Target, a DUF7770 domain-containing protein: MSFNPVHFVPASEKASMLALPVRSILAVGHRQKADTNHWCLYLSTPQNTSVRIDCQPSYSVPSTVLPGGSKANVVISRLNCPVSMEAEKSFDLAVKPNLTAADVYNTIIEHNRHKYEFDSEGVGCRCWTSGQLDFLLQQQILTNASEVAAVKEGILKLWPAGTPLALDQGAYYQ

Starting nanobody (numbered sequentially along the chain): DVQLVESGGGLVQPGGSLRLSCAASESIFRSGIMAWYRQGPGEQRELVAVILDSGRAFYADSVKGRFTISRDNAKNMVYLLMSNLRPEDTAVYYCNRYNREPWGQGTQVTVSS

Co-folded model of the target and the binder:
């Protein structure tokens, strides 16, 4: 039995989403009720729109590595805005020329970066996001290492206050 | 620390220009995302422009090419330069960090001949 962690929202727009040119990638921290931030990536697309790649706990699909955790859903959403209204901190990352959403998506899938899981408390998104930045830089999709370093430093803070926040942990499965 | 103070509004003829200013407290400004909204008589408040801490800006289609959002991080200021103003730009203008409390009192812009 195989679990497919990737979900397109709306599913009917998968092909049109993946065809979109990507002009930059935003790493964005969002306000949450607990003393933490949720981080995910926005692929900046034309006309102030975006494709959001968001790693979330499924809660219902049991983990295989982390005791009591759950496998992630990687939700890929078409948005008519550059970032969500819940955004609290953003970093703009330069990308290689002629990048499409398909290039980012296929690179993540081909390297099994979508096969991730959260711990029993449902935390791990900051770790996943930080790891994807390093990975996308290694894959030459992101082009500026100083920008990646700045985002990773920012992920270690609680926004908007800017106070230190220890990195959460997740795990990859096979 | 809850202050957002908009200024620079006024009465202007069609085709004219105005520059709005927003003074934000350091705690509001620190998160980095700032925006301008406007609300016409009897209307819902609508997004006009967004600026990220990088300086990257996004605009509503109705103002694209006519309005410019900018920021001065050293002074905790956000600006909206409005050019080629039209009667439909008449509204109270508010700055905010992405549609969130607190709101300032706003600044009235009236475009009329």
């Amino acid at each position: 039995m195989s679990f497919n962690p990737v979900h397109f929202v709306p599913a009917s727009e998968k092909a049109s989403m993946l065809a979109l040119p990507v002009r930059s990638i935003l790493a964005v921290g969002h306000r949450q009720k607990a003393d933490t931030n949720h981080w995910c990536l926005y692929l900046s697309t034309p006309q102030n729109t975006s494709v959001r790649i968001d790693c979330q706990p499924s809660y219902s699909v049991p983990s295989t590595v982390l005791p009591g955790g759950s496998k992630a859903n990687v939700v890929i959403s078409r948005l008519n805005c550059p970032v969500s209204m819940e955004a609290e901190k953003s970093f703009d990352l330069a990308v290689k020329p002629n990048l499409t959403a398909a290039d980012v998506y296929n690179t993540i899938i081909e390297h099994n970066r979508h096969k991730y899981e959260f711990d029993s408390e449902g935390v791990g998104c900051r770790c996943w996001t930080s790891g994807q930045l390093d990975f996308l830089l290694q894959q030459q999709i992101l082009t500026n290492a100083s920008e990646v370093a700045a985002v990773k430093e920012g992920i270690l803070k609680l926004w908007p206050a800017g106070t230190p926040l220890a990195l959460d942990q997740g795990a990859y499965y096979q | 620390d809850v202050q957002l103070v908009e200024s620079g509004g006024g009465l202007v003829q069609p085709g004219g220009s105005l520059r709005l200013s927003c003074a934000a407290s350091e705690s509001i400004f620190r998160s980095g995302i700032m925006a301008w909204y406007r609300q016409g008589p009897g209307e819902q408040r609508e997004l006009v422009a967004v600026i990220l801490d990088s300086g990257r800006a996004f605009y509503a289609d109705s103002v694209k090419g006519r309005f410019t959002i900018s920021r001065d991080n050293a002074k905790n200021m956000v600006y909206l330069l409005m050019s080629n103003l039209r009667p439909e730009d008449t509204a109270v203008y508010y700055c905010n960090r992405y549609n969130r409390e607190p709101w300032g009192q706003g600044t009235q812009v009236t475009v009329s001949s």

All structures and binding changes described here were computed by a model, not measured.

## Variant 1: R56Y+Y98D

Per the model, R56Y+Y98D probably lowered affinity relative to the starting design. In the binder's CDR2, R56 had hydrogen-bonded to target S24 and formed a salt bridge with target D92. In CDR3, Y98 had lain against the target's V83–M85 loop and hydrogen-bonded to the V83 backbone. The variant could not be placed reliably on the target, and neither mutation could be blamed alone.

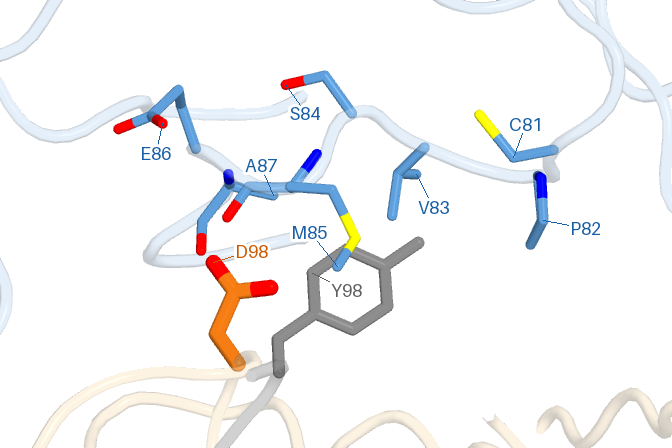
Y98D laid onto the earlier pose near target C81–A87, with the old side chain gray, the new one orange and target residues blue. Dashes in these pictures mark polar contacts in a single prediction; a bond that most other predictions lack is treated as absent in the text.

## Variant 2: L52R+Y98K

The predicted effect of L52R+Y98K on binding was strongly detrimental. Binder L52 had made a hydrophobic contact with target L26, so both mutations put long, positively charged side chains at packing positions. That mismatch may explain why no dependable binding mode emerged.

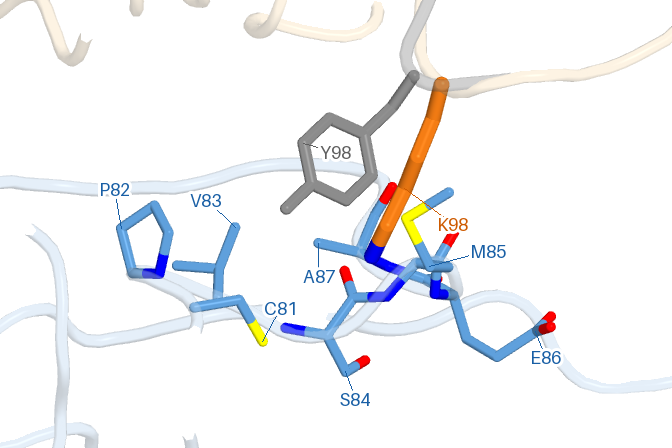
Y98K superimposed on the earlier pose, beside target C81–A87.

## Variant 3: F58W

The F58W variant was predicted to bind about as well as the starting design. Binder F58 had rested against target N48 and P82, whereas the tryptophan contacted target C81 and P82 and hydrogen-bonded to the N80 backbone. The backbone hydrogen bond to target N48 passed from binder Y59 to A57. Binder I33 gained contact with target E88 and K89, while binder L52 lost target L26. These gains and losses apparently canceled, and the starting sequence remained the working design.

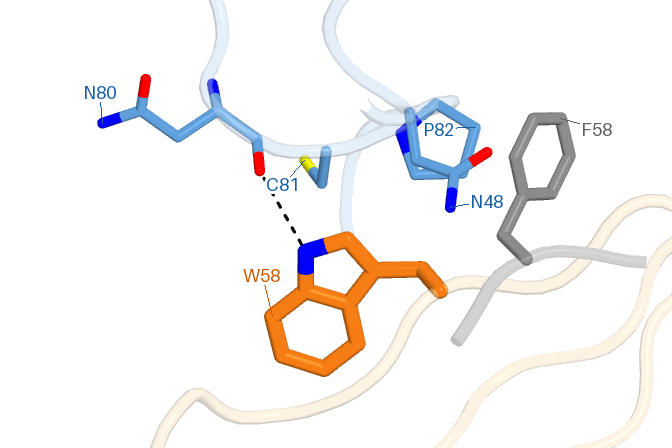
F58W with target N48, N80, C81 and P82.

## Variant 4: I28T+N99G

According to the model, I28T+N99G probably raised affinity, and both mutations entered the working design. Binder position 28, in CDR1, had no persistent target contact before or after. Binder N99 had packed against target M85, which the glycine only grazed, and a hydrogen bond appeared between binder S54 and target D92. Glycine may have let CDR3 settle more favorably, but the local contacts did not explain the gain, and neither mutation was tested alone.

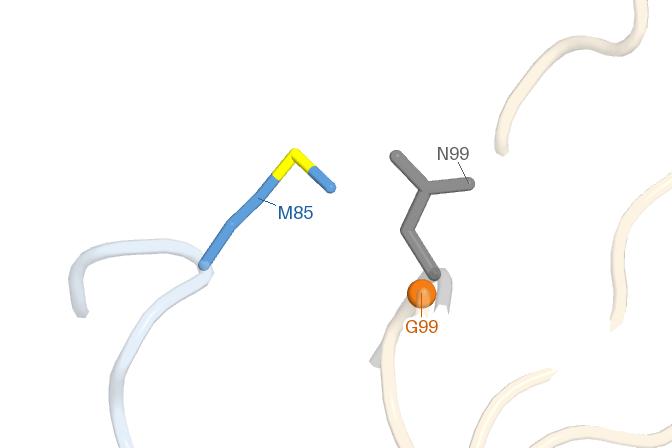
N99G beside target M85.

## Variant 5: D53Q+Y59D

The computed effect of D53Q+Y59D was favorable, and the pair was carried forward. Binder D53 had formed a salt bridge with target K89. The longer, neutral glutamine instead lay against K89 and hydrogen-bonded to the backbone of target E88 and S90 and to the S90 side chain. Binder D59 kept the tyrosine's backbone hydrogen bond to target N48 and added further hydrogen bonding to it. Either set of new bonds could have produced the improvement.

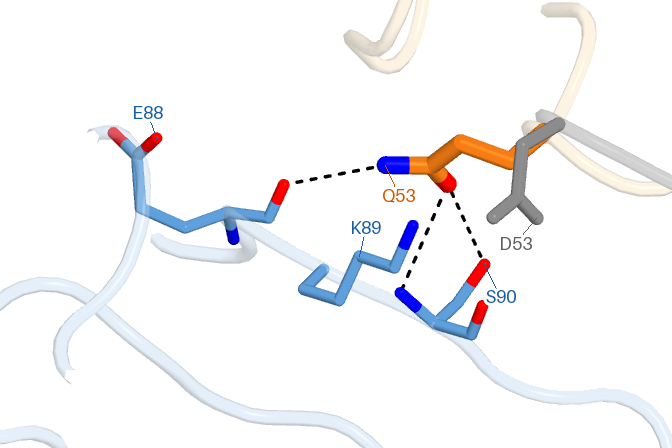
D53Q with target E88, K89 and S90.

## Variant 6: Q53V

The Q53V variant was predicted to bind far worse than the working design, and its orientation on the target was uncertain. Valine is short and branched, and it lacks the amide of binder Q53. The result suggested that hydrogen bonding to the target's E88–S90 strand had become an important part of the interface.

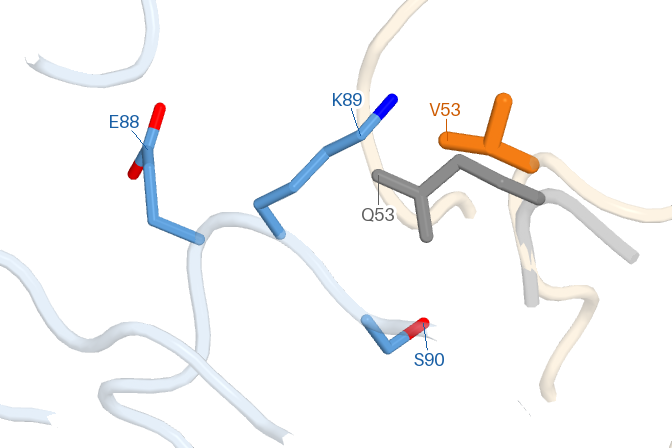
Q53V beside target E88–S90.

## Variant 7: L52M+Y98F

Per the model, L52M+Y98F probably lowered affinity sharply. Methionine kept binder position 52, next to target L26, hydrophobic, and phenylalanine kept the ring of binder Y98, yet no reliable complex was obtained. Removing the tyrosine hydroxyl, the likely donor to the target V83 backbone, was a plausible cause, although L52M may also have contributed.

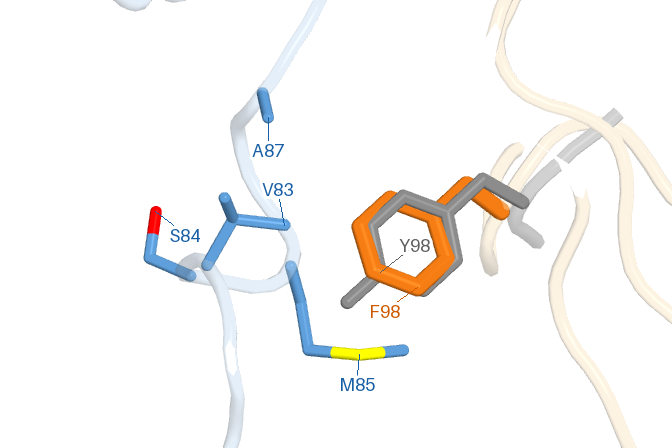
Y98F with target V83, S84, M85 and A87.

## Variant 8: L52I+Y98D

The modelled effect of L52I+Y98D was severely detrimental, and the binder found no convincing placement. Isoleucine altered the shape of the side chain facing target L26, while aspartate replaced the broad ring against target V83–M85 with a small, charged group. The latter was the more drastic chemical change, but their effects were not separated.

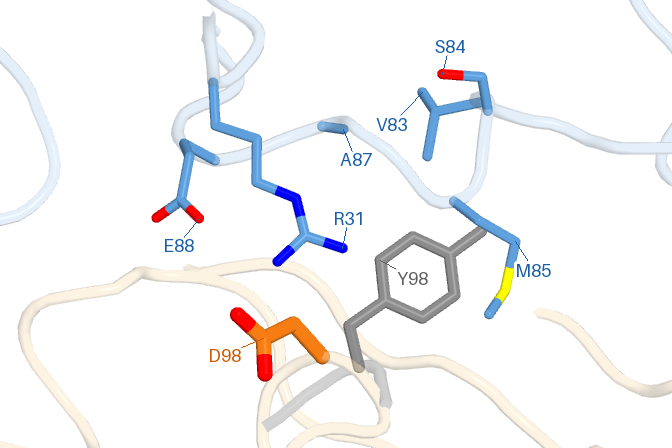
Y98D laid onto the earlier pose, near target R31, V83–M85, A87 and E88.

## Variant 9: Y98Q

The Y98Q variant was expected to bind far worse, and its contacts could not be assigned with confidence. This single mutation isolated the importance of binder Y98. Because glutamine can also donate hydrogen bonds, polarity alone appeared insufficient at the target's V83–M85 loop without the reach and flat surface of tyrosine.

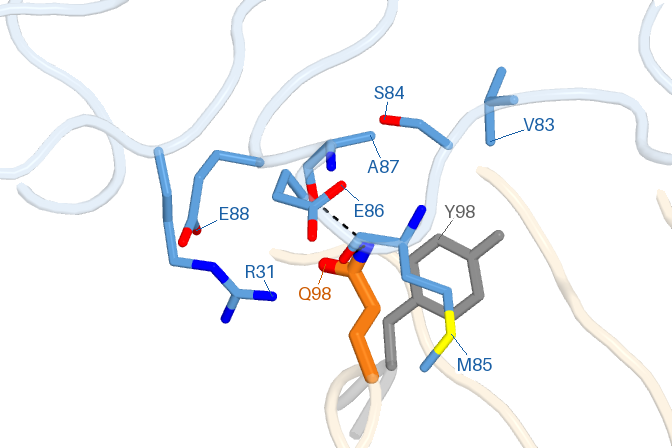
Y98Q with target R31 and V83–E88.

## Variant 10: F58W

In the model, F58W probably raised the affinity of the current working design, and it was retained. The tryptophan kept the phenylalanine's contacts with target N48 and P82, presumably covering them with a larger surface. Binder L52 shifted from target L26 to S90, binder R97 gained packing against target P160, and binder D59 lost a hydrogen bond to target N48. The same mutation had been neutral in variant 3, where the ring sat differently, so its value seemed to depend on the mutations adopted in between.

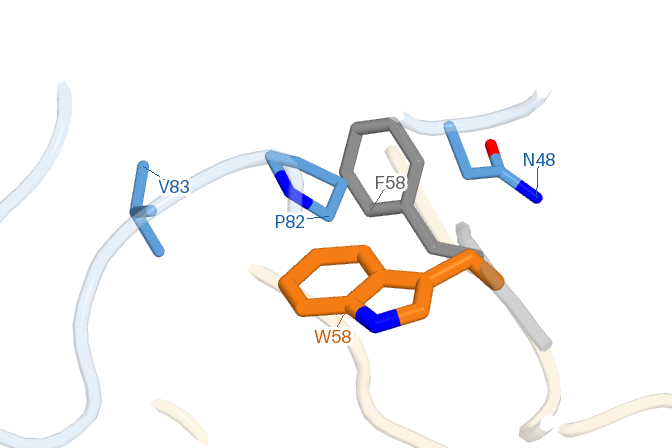
F58W with target N48, P82 and V83.

## Variant 11: L52V+R100P

The predicted effect of L52V+R100P was strongly detrimental, leaving no well-defined complex. Binder R100, in CDR3, had formed a salt bridge with target E88 and hydrogen-bonded to the backbone of target M85, E86 and A87. Proline can supply neither interaction and constrains the loop. Shortening binder L52 may additionally have cost its contact with target S90.

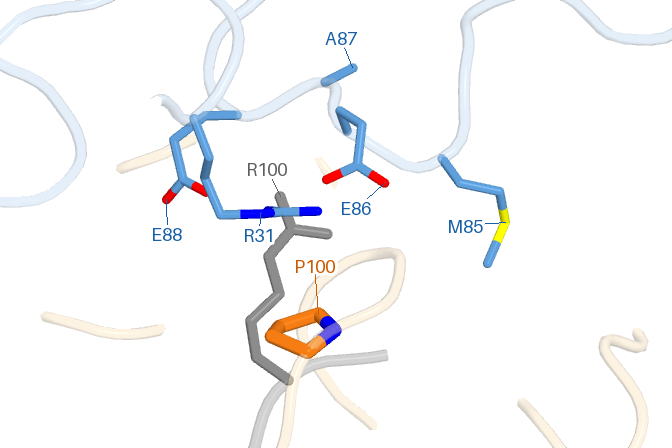
R100P beside target R31 and M85–E88.

## Variant 12: Y98V

The Y98V variant was computed to bind much more weakly. Valine still touched target M85 but lost the packing against target V83 and S84 and the hydrogen bond to the V83 backbone. The wider interface also rearranged: binder I33 and R97 lost packing against target E88 and P160, respectively, and binder L52 returned from target S90 to L26. New contacts, including binder L47 against target M85, evidently did not compensate.

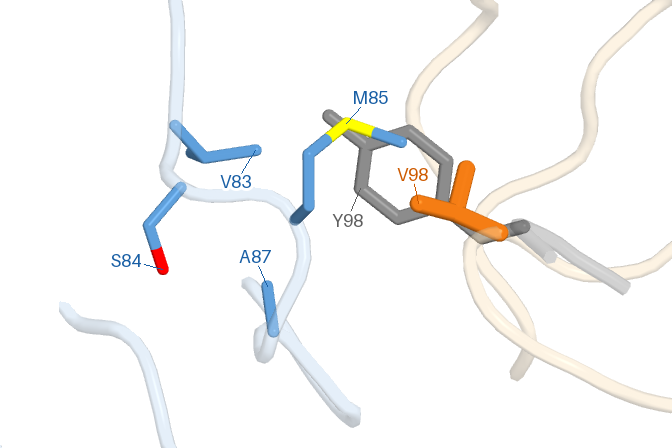
Y98V with target V83–M85 and A87.

## Variant 13: R56T+R100T

Per the model, R56T+R100T probably lowered affinity. Binder R56 had hydrogen-bonded to target S24 and S44 and lain against D92, whereas T56 scarcely reached D92. Binder T100 contacted target R31 but lost the arginine's bonds to target M85–E88. At both positions, threonine appeared too short to preserve the polar network.

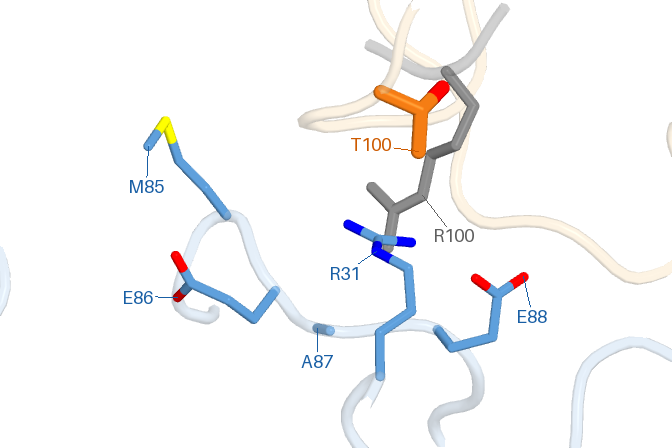
R100T with target R31 and M85–E88.

## Variant 14: S54D+Y98S

The computed effect of S54D+Y98S was highly detrimental, and the binding geometry was unresolved. Binder S54 had hydrogen-bonded to target D92, so an aspartate there likely introduced charge repulsion. Serine at binder position 98 kept a hydroxyl but lacked the ring that carried it toward target V83. Either change could have destabilized the interface.

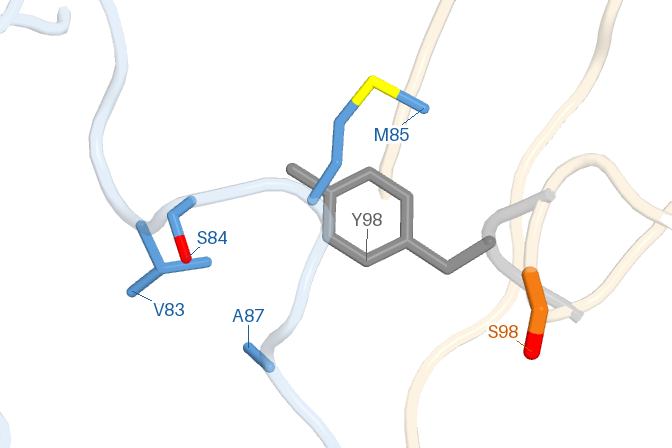
Y98S superimposed on the earlier pose, near target V83–M85 and A87.

## Variant 15: R100T

The R100T variant was predicted to bind worse. Threonine removed a positive charge near target R31 and packed against that residue. Hydrogen bonds also formed from the binder Y98 backbone to target R31 and from binder Q53 to target S90. However, the salt bridge to target E88 and the bonds to the target M85–A87 backbone were lost, and these apparently outweighed the gains.

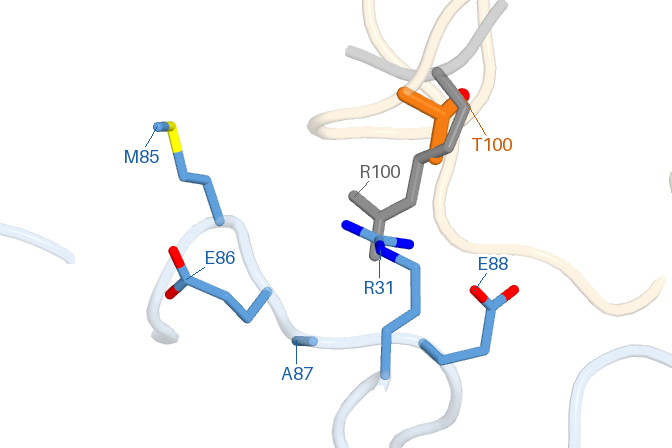
R100T beside target R31, M85, E86, A87 and E88.

## Variant 16: R30S+R56T

According to the model, R30S+R56T probably reduced affinity. Binder position 30 made no lasting target contact as either residue. Binder T56 hydrogen-bonded to target D92 but gave up the arginine's bonds to target S24 and S44. That loss was the more direct explanation, although an indirect effect of R30S was not excluded.

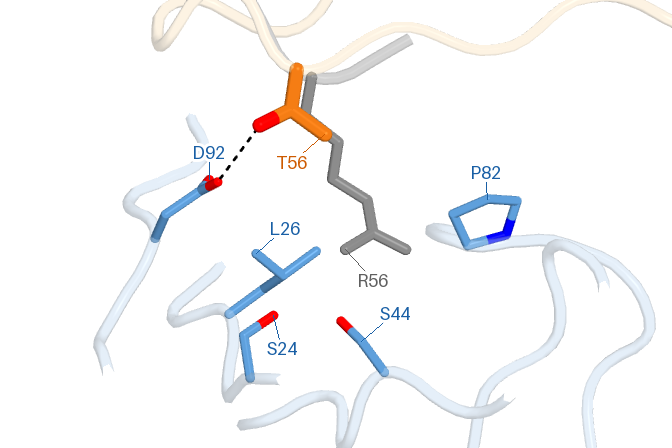
R56T with target S24, L26, S44, P82 and D92.

## Final design and target preferences

The best design was variant 10, which carried I28T+D53Q+F58W+Y59D+N99G: DVQLVESGGGLVQPGGSLRLSCAASESTFRSGIMAWYRQGPGEQRELVAVILQSGRAWDADSVKGRFTISRDNAKNMVYLLMSNLRPEDTAVYYCNRYGREPWGQGTQVTVSS

It was predicted to bind far better than the starting nanobody, with moderate confidence in the modelled interface.

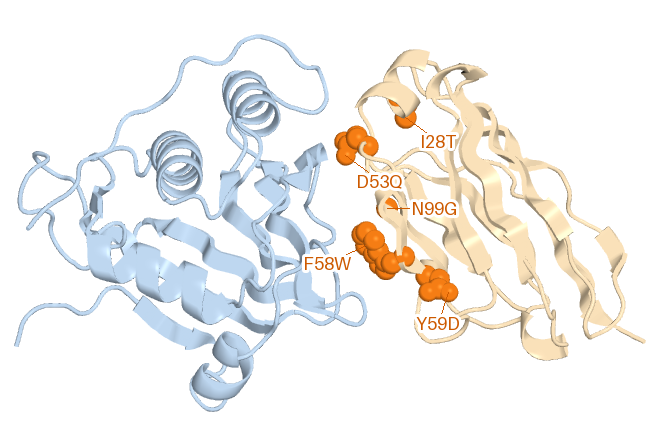
The final complex, with the target pale blue, the binder pale orange and side chains that differ from the start as orange spheres.

The predictions favored a binder that gripped the target's V83–S90 segment with both packing and hydrogen bonds to its backbone. In binder CDR3, this meant tyrosine at 98 against target V83–M85 and arginine at 100 reaching target M85–E88, with binder R97 also pairing with target E88. In binder CDR2, they favored glutamine at 53 along target E88–S90, serine at 54 beside target D92, and arginine at 56 reaching target S24 and S44. A large aromatic residue at binder position 58 suited target N48 and P82, with tryptophan preferred once the other retained mutations were present.

The predictions argued against valine at binder position 53, shortening R100 or, less certainly, R56, and replacing Y98, since every variant that did so fared worse. A negative charge beside target D92 and substitutions of binder L52 also occurred only in poorer variants, but always alongside a mutation at binder position 98 or 100, so their own effects remained unresolved.